Interviewer: The target is a lipid/polyisoprenoid-binding YceI-like domain-containing protein from Bacteria candidate phyla.

Target sequence: MKRLSPLLAAGLALLLLGASPTWADTVRYPLGPSHGNVFFKATSRLVDADGTFHRFAGEVRVDPGALEQAVVSLAIEAASVDTGIQRRDDHLRSEDFFHVTRFPQITFASRRVAPADGKVLVTGDLTLHGVSREVTVPVELELSAGALRARGEFTIRMSDYGMTYRSWFNPLRDEVRILFDLRGVPAPSGSPS

Starting binder: MSERKKSMMEVFKSGKKSLEELRASGKFSEEELDLLWDEWRDLLLEIAEEFEFSPEEIEEVEQ

The predicted pose of the binder on its target:
Amino acid sequence: MKRLSPLLAAGLALLLLGASPTWADTVRYPLGPSHGNVFFKATSRLVDADGTFHRFAGEVRVDPGALEQAVVSLAIEAASVDTGIQRRDDHLRSEDFFHVTRFPQITFASRRVAPADGKVLVTGDLTLHGVSREVTVPVELELSAGALRARGEFTIRMSDYGMTYRSWFNPLRDEVRILFDLRGVPAPSGSPS
Amino acid sequence: MSERKKSMMEVFKSGKKSLEELRASGKFSEEELDLLWDEWRDLLLEIAEEFEFSPEEIEEVEQ
């Protein structure tokens, strides 16, 4: 009588592990301008230039039980930059900065996600001005009642992305602060991905 | 006029004087000076939009 074999017990363990893959059921959170904002803050001798982007699309795929498996992507239309000053926005679109005719998008694609001290560290490739650099972004992530809120701040250097515009009269600090506060709800079942 | 606007107008007047002195020095080519003047004008018009300079205030800075 060997019907209670180790293979049968292993079969039951696999069924229990199969129930565990409810963590592999990732929730998709589409993100765009209706879900919040992406800001930047740049400093020059004369003024601070604060701006936002009116057109972007992104997605967070996350299993709340396995945050380290989350996948984040974002694509920003660089031409949608808005600092409230038309001449400044036109200059930012030009060859001196974003060069939007050649590099129409700013993109982020995650590589790793790690919990740290009540935040989530999202490491990924930021592509700006046709140059990709790895960045690590500390994200305050809240998942509550099926809703997502992601907010954070990090700094880049424009020179790391080949934006080396020099002004004799109005020197610009190389460091730019990036801030975001995005809120999403789960995509409807059967939404394209 | 606001204190910030008045201060910003003085910054541009001072910059204009500096460019005039660079020209008088003879140390820079006409092409180099033209680029510096173009930058100064572009920034003046950008700042005039942000600080709401009147046409008269822009003219005051440029004269």

Designer: The structures and binding effects discussed here may be plausible, but all are computed rather than measured.

Interviewer: What does L43V do? The binder's L43, in helix 2, rests against target F169 and N170.

Designer: Predicted affinity increases, and this variant becomes the parent. Valine keeps both contacts, while binder E49 gains a hydrogen bond to the backbone of target R87. The shorter side chain may let the helix settle closer.

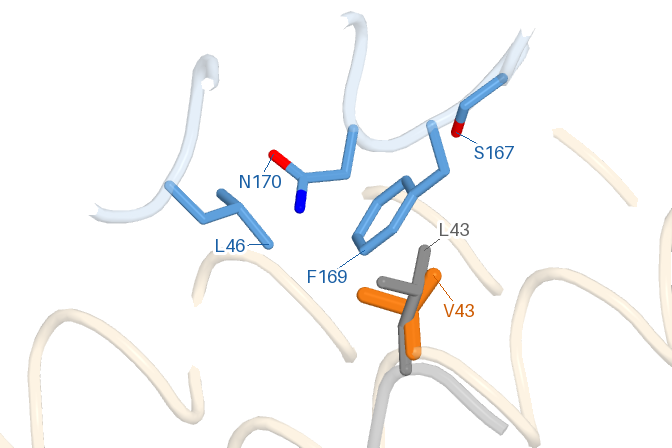
L43V near target F169 and N170, with the old side chain gray, the new one orange and target residues blue. Only one of the repeated predictions is pictured each time, with dashes for its possible hydrogen bonds; the text follows the consensus of the predictions, so the two can differ.

Interviewer: And F12L+E49Q+E50Q? On helix 1, F12 touches target L46 and F169. On helix 2, E49 hydrogen-bonds to the target backbone at Q86 and R87, and E50 forms a salt bridge with R88.

Designer: It is expected to be a weaker binder, so the parent stays. Leucine loses target L46, Q49 bonds to the backbone of G84 instead, and the salt bridge disappears. Removing negative charge beside the target's arginines probably contributes.

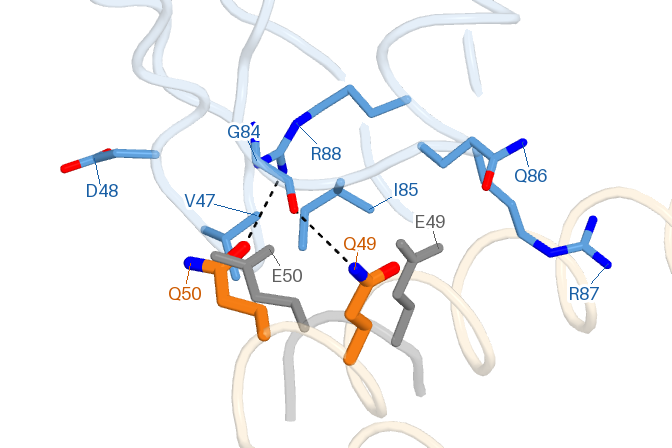
E49Q and E50Q with target G84, Q86, R87 and R88.

Interviewer: What about W40H+V43Y+F51M? W40 lies against target W168 and F169, V43 against F169 and N170, and F51 against V47.

Designer: Predicted affinity decreases sharply, and we keep the parent. No reliable binding pose emerges, so I can only suspect that tyrosine crowds a spot that suits valine.

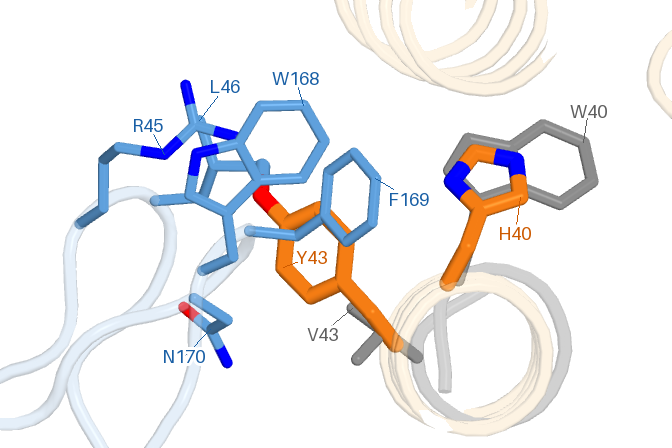
V43Y and W40H with target W168, F169 and N170.

Interviewer: Take F12Y+G15D+E50L. F12 meets target L46 and F169, G15 grazes W168 and F169, and E50 pairs with R88.

Designer: This is predicted to destabilize the complex greatly and is dropped. D15 gains a salt bridge with target R45 and touches F169, but Y12 loses F169 and L50 cannot pair with R88. Binder L19, L36 and W40 also lose contacts with target W168, suggesting that a side chain at 15 displaces that loop.

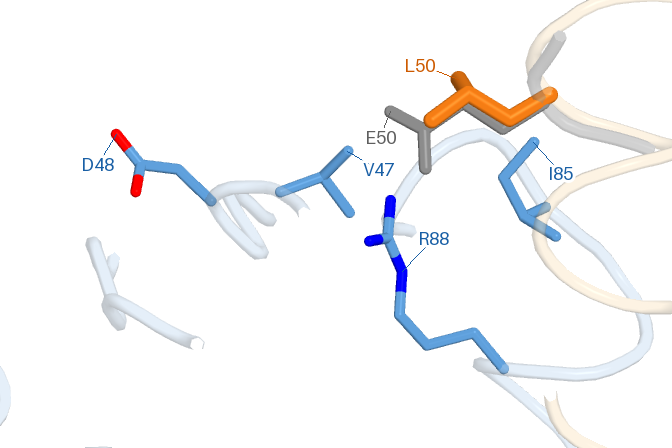
E50L with target V47, I85 and R88.

Interviewer: How does V11A+F12L+E39D fare? V11 only brushes target R45, L46 and F169, while F12 presses on the last two. E39 hydrogen-bonds to target S167 and the backbone of W168 and F169.

Designer: Predicted affinity is essentially unchanged, and the parent stands. Aspartate preserves those hydrogen bonds despite its shorter reach. Binder M8, L12 and I47 no longer pack against target L46, so that loss appears tolerable or is offset elsewhere.

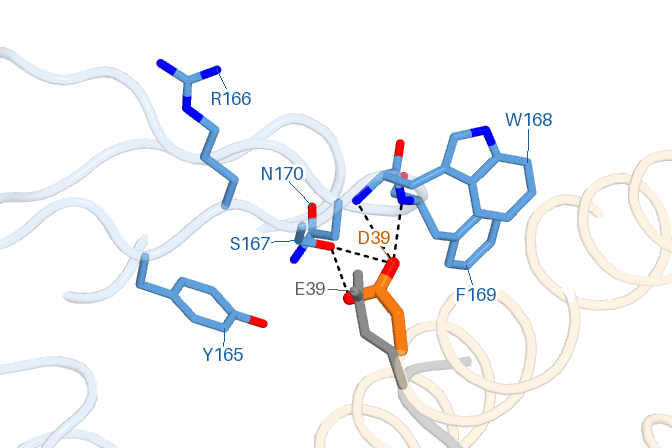
E39D with target S167, W168 and F169.

Interviewer: Then F12N+V43R+E50N? F12 and V43 both contact target F169, and E50 pairs with R88.

Designer: It is far inferior by the score and is discarded. Its position on the target is uncertain, but placing polar groups against a phenyl ring while removing a salt bridge is plausibly costly.

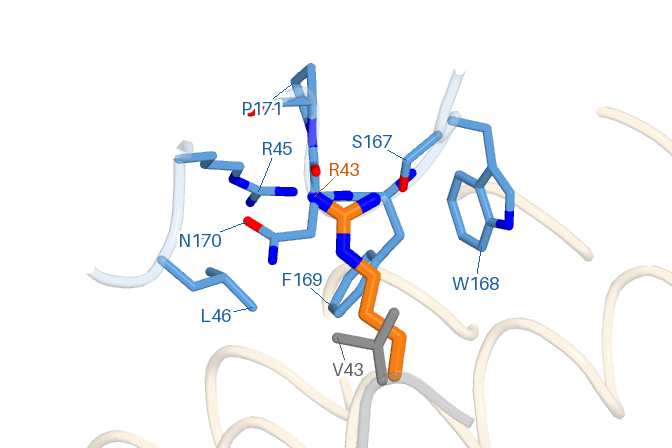
V43R overlaid on the parent's pose, near target F169 and N170.

Interviewer: What happens with E39D+E46Y+E49R? E39 holds the target's S167 loop, binder E46 forms a salt bridge with R88, and E49 bonds to the backbone of Q86 and R87.

Designer: It is expected to reduce affinity severely, with no dependable pose, so nothing carries forward. E39D was tolerated earlier, which points toward the other mutations: they remove acids and add positive charge beside the target's arginines.

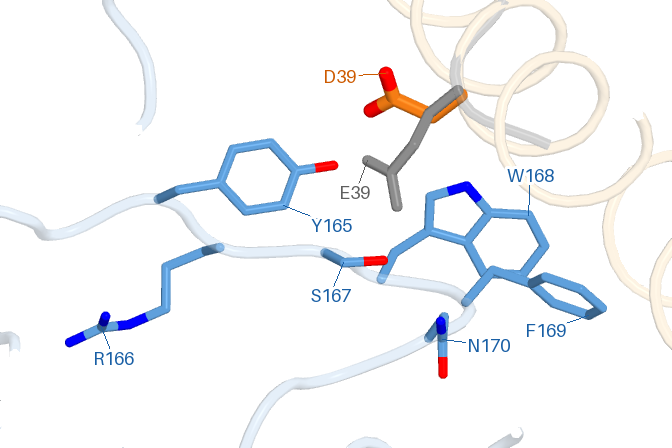
E39D overlaid on the parent's pose, near target S167, W168 and F169.

Interviewer: And G15N+L45M+E46W? G15 skims target W168 and F169, binder L45 leans on R87, and binder E46 contacts R87 and R88.

Designer: We expect a much weaker binder and retain the parent. The pose is too uncertain to read contacts from, though tryptophan could not replace glutamate's charge pairing.

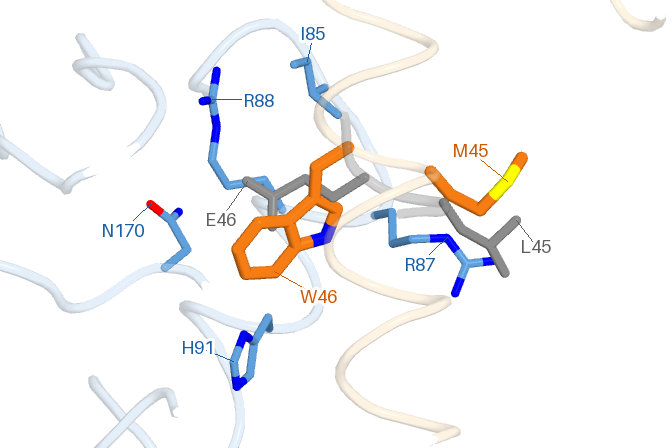
E46W and L45M with target R87, R88 and H91.

Interviewer: Consider G15I+I47K+E49T. G15 sits by target W168 and F169, binder I47 touches target L46 and V47, and E49 reaches the backbone of Q86 and R87.

Designer: Predicted affinity decreases steeply, and the variant is set aside without a convincing pose. Lysine on a greasy patch and bulk in place of glycine are both possible causes.

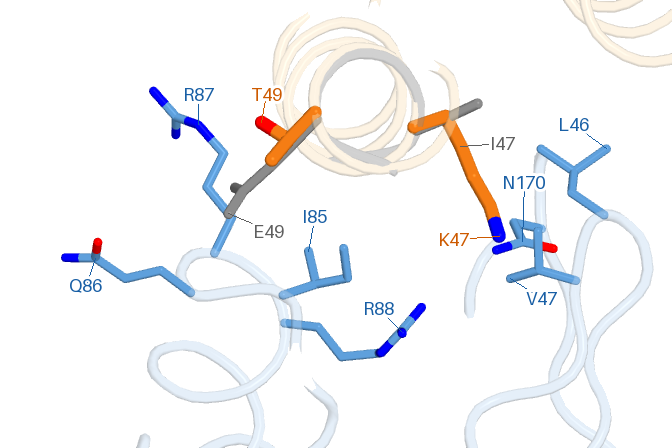
E49T and I47K overlaid on the parent's pose, near target L46, V47, Q86 and R87.

Interviewer: What of V11I+F12V+E39R? V11 lightly touches target L46 and F169, F12 packs against both, and E39 bonds to the S167 loop.

Designer: It is predicted to destabilize the complex badly, so the parent remains. No trustworthy pose explains it, but arginine's side chain donates hydrogen bonds, whereas the loop's backbone NH groups would need an acceptor.

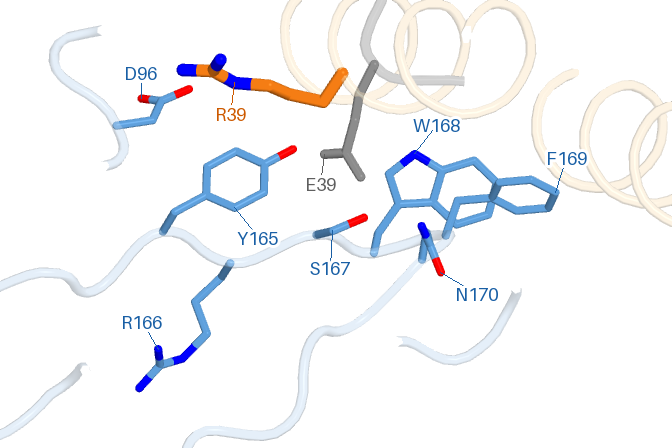
E39R overlaid on the parent's pose, near target S167, W168 and F169.

Interviewer: How about V11A+L36M+E39D? V11 makes glancing contact with target R45, L46 and F169. L36 lies on W168 and hydrogen-bonds to it through its backbone, and E39 grips the same loop.

Designer: This is expected to enhance affinity and becomes the new parent. M36 still covers target W168, though without the backbone bond, and D39 keeps the loop's hydrogen bonds. Binder I47 loses target L46. The earlier neutral variant shared V11A and E39D, so flexible methionine, keeping F12, or both may make the difference. The contacts alone don't explain the gain.

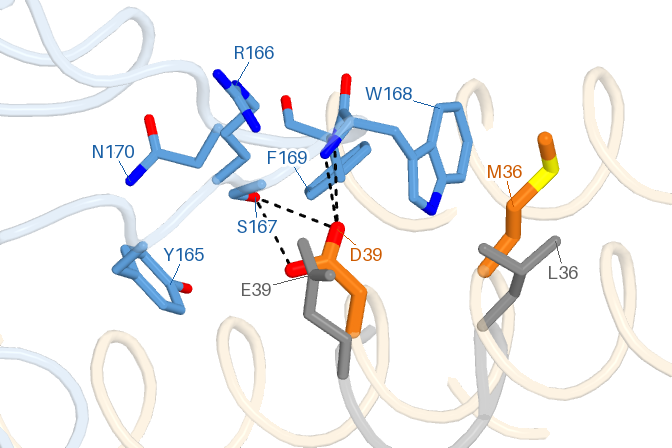
E39D and L36M with target S167, W168 and F169.

Interviewer: What does D39F do alone? D39 bonds to target S167 and the backbone of W168 and F169.

Designer: Predicted affinity decreases dramatically, so aspartate stays. Phenylalanine touches target W168 but makes none of those hydrogen bonds, and binder M8, E46 and E49 lose contacts too. This single mutation suggests that the carboxylate helps position the whole binder.

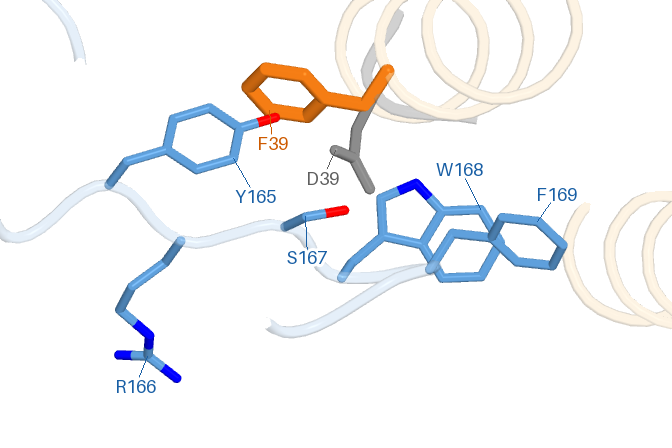
D39F with target S167, W168 and F169.

Interviewer: And D39T+E46M+E49D? These residues engage the target's S167 loop, R88, and the backbone of Q86 and R87, respectively.

Designer: The variant is much inferior by the score and is not kept. T39 merely rests on target W168, D49 has no lasting contact, and both M46 and binder E50 lack salt bridges to R88. Aspartate may be too short at 49, even though it fits at 39.

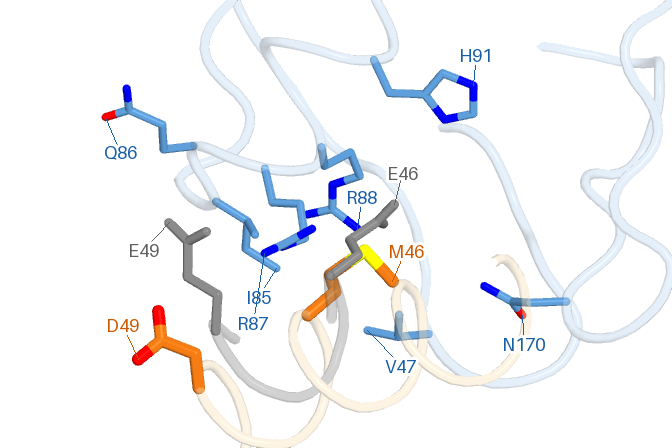
E46M and E49D with target I85, Q86, R87 and R88.

Interviewer: What about K16R? K16, on helix 1, has no persistent contact with the target.

Designer: Predicted affinity stays about level, and we keep lysine. Arginine makes no lasting contact either, as one might expect of a like-charged swap outside the interface.

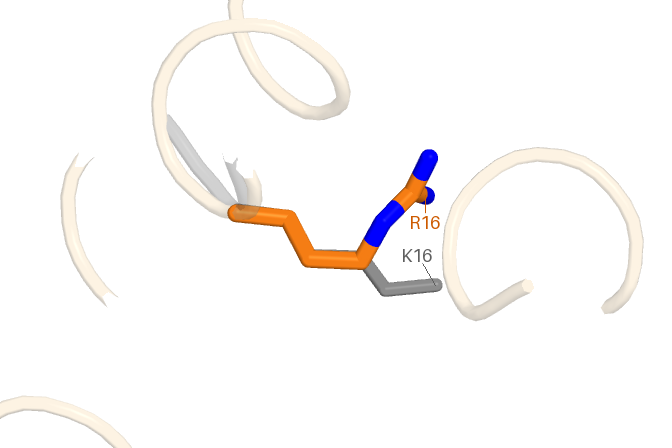
K16R, with no target residue near enough to be drawn.

Interviewer: Then D39Q+L45S+I47F? D39 holds the target's S167 loop, binder L45 touches R87, and binder I47 touches target V47.

Designer: It is expected to be a far weaker binder and is dropped. S45 still meets target R87 and F47 adds target L46, although binder M8 and F12 lose that leucine. Q39 bonds to the backbone of target R166 instead of aspartate's partners, so a neutral amide seems a poor substitute.

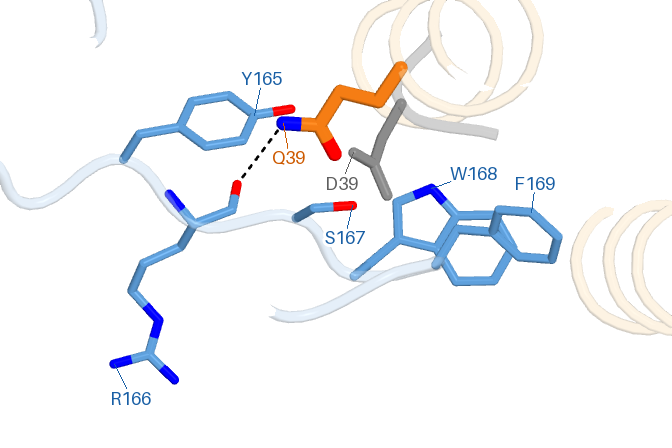
D39Q with target R166, S167, W168 and F169.

Interviewer: How does M8V+L19Y+E50D compare? M8 contacts target L46, L19 contacts W168, and E50 touches I85 and pairs with R88.

Designer: It is expected to reduce affinity, so the parent is retained. Y19 and D50 keep those contacts, while V8 falls short of target L46. That may contribute, but the neutral variant with F12L lost this contact too, so the cause is unclear.

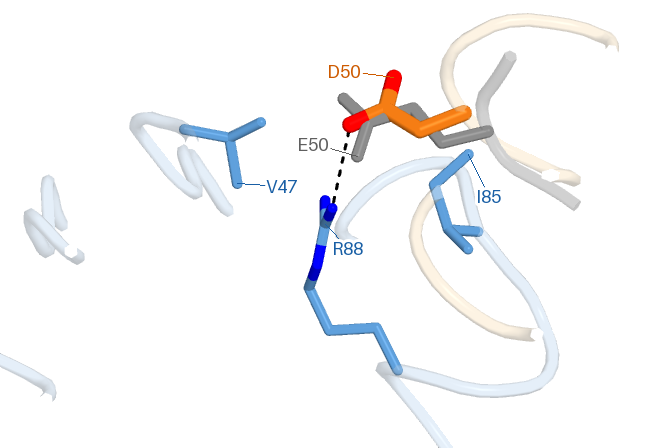
E50D with target V47, I85 and R88.

Interviewer: And F12Y+G15A+F51W? F12 meets target L46 and F169, G15 grazes W168 and F169, and F51 covers V47.

Designer: It is predicted to destabilize the complex substantially and is not adopted. W51 keeps target V47, but Y12 loses steady contact altogether. A15 touches target F169, and binder L19 shifts from W168 to F169, as it did with F12Y and G15D. The added hydroxyl or the filled glycine gap may be moving the loop.

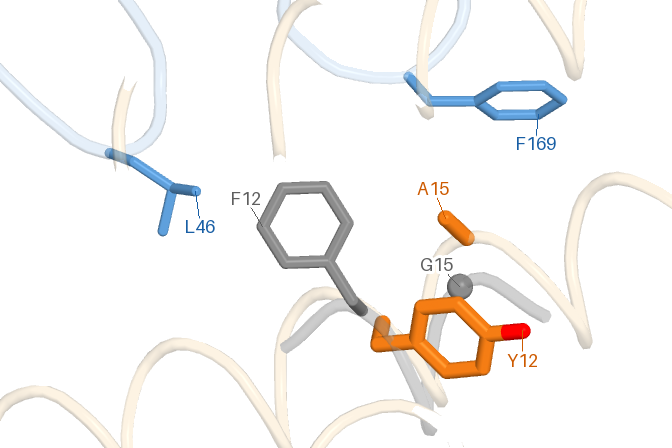
F12Y and G15A with target L46 and F169.

Interviewer: Which design comes out best, and what does this target want?

Designer: The best carries V11A+L36M+E39D+L43V. It is expected to be a stronger binder than the starting design, and its interface is modelled with confidence.

Final binder: MSERKKSMMEAFKSGKKSLEELRASGKFSEEELDLMWDDWRDVLLEIAEEFEFSPEEIEEVEQ

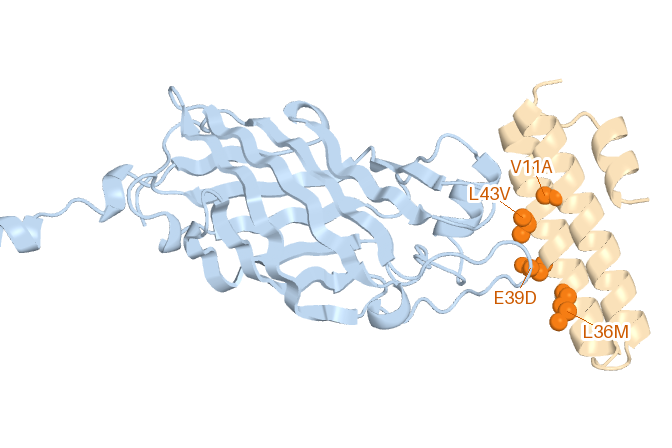
The final complex, with the target pale blue, the binder pale orange and the mutated side chains as orange spheres.

Designer: The predictions favor an acid at binder position 39, hydrogen-bonded to target S167 and the backbone of W168 and F169. Around those two target rings they favor hydrophobic side chains: binder F12, L19, M36 and W40, with compact valine at 43 and glycine leaving room at 15.

Binder M8, F12, I47 and F51 cover the greasy patch at target L46 and V47. Against the target's stretch from I85 to R88, the predictions favor leucine at 45 and glutamates at 46, 49 and 50, with 46 and 50 pairing with R88 and 49 reaching the backbone.

They disfavor removing these acids, putting charges on the hydrophobic patches, and adding bulk at 15 or 43. The evidence is firmest at 39 and 43, where single mutations isolate an effect; the rest is inferred from combinations.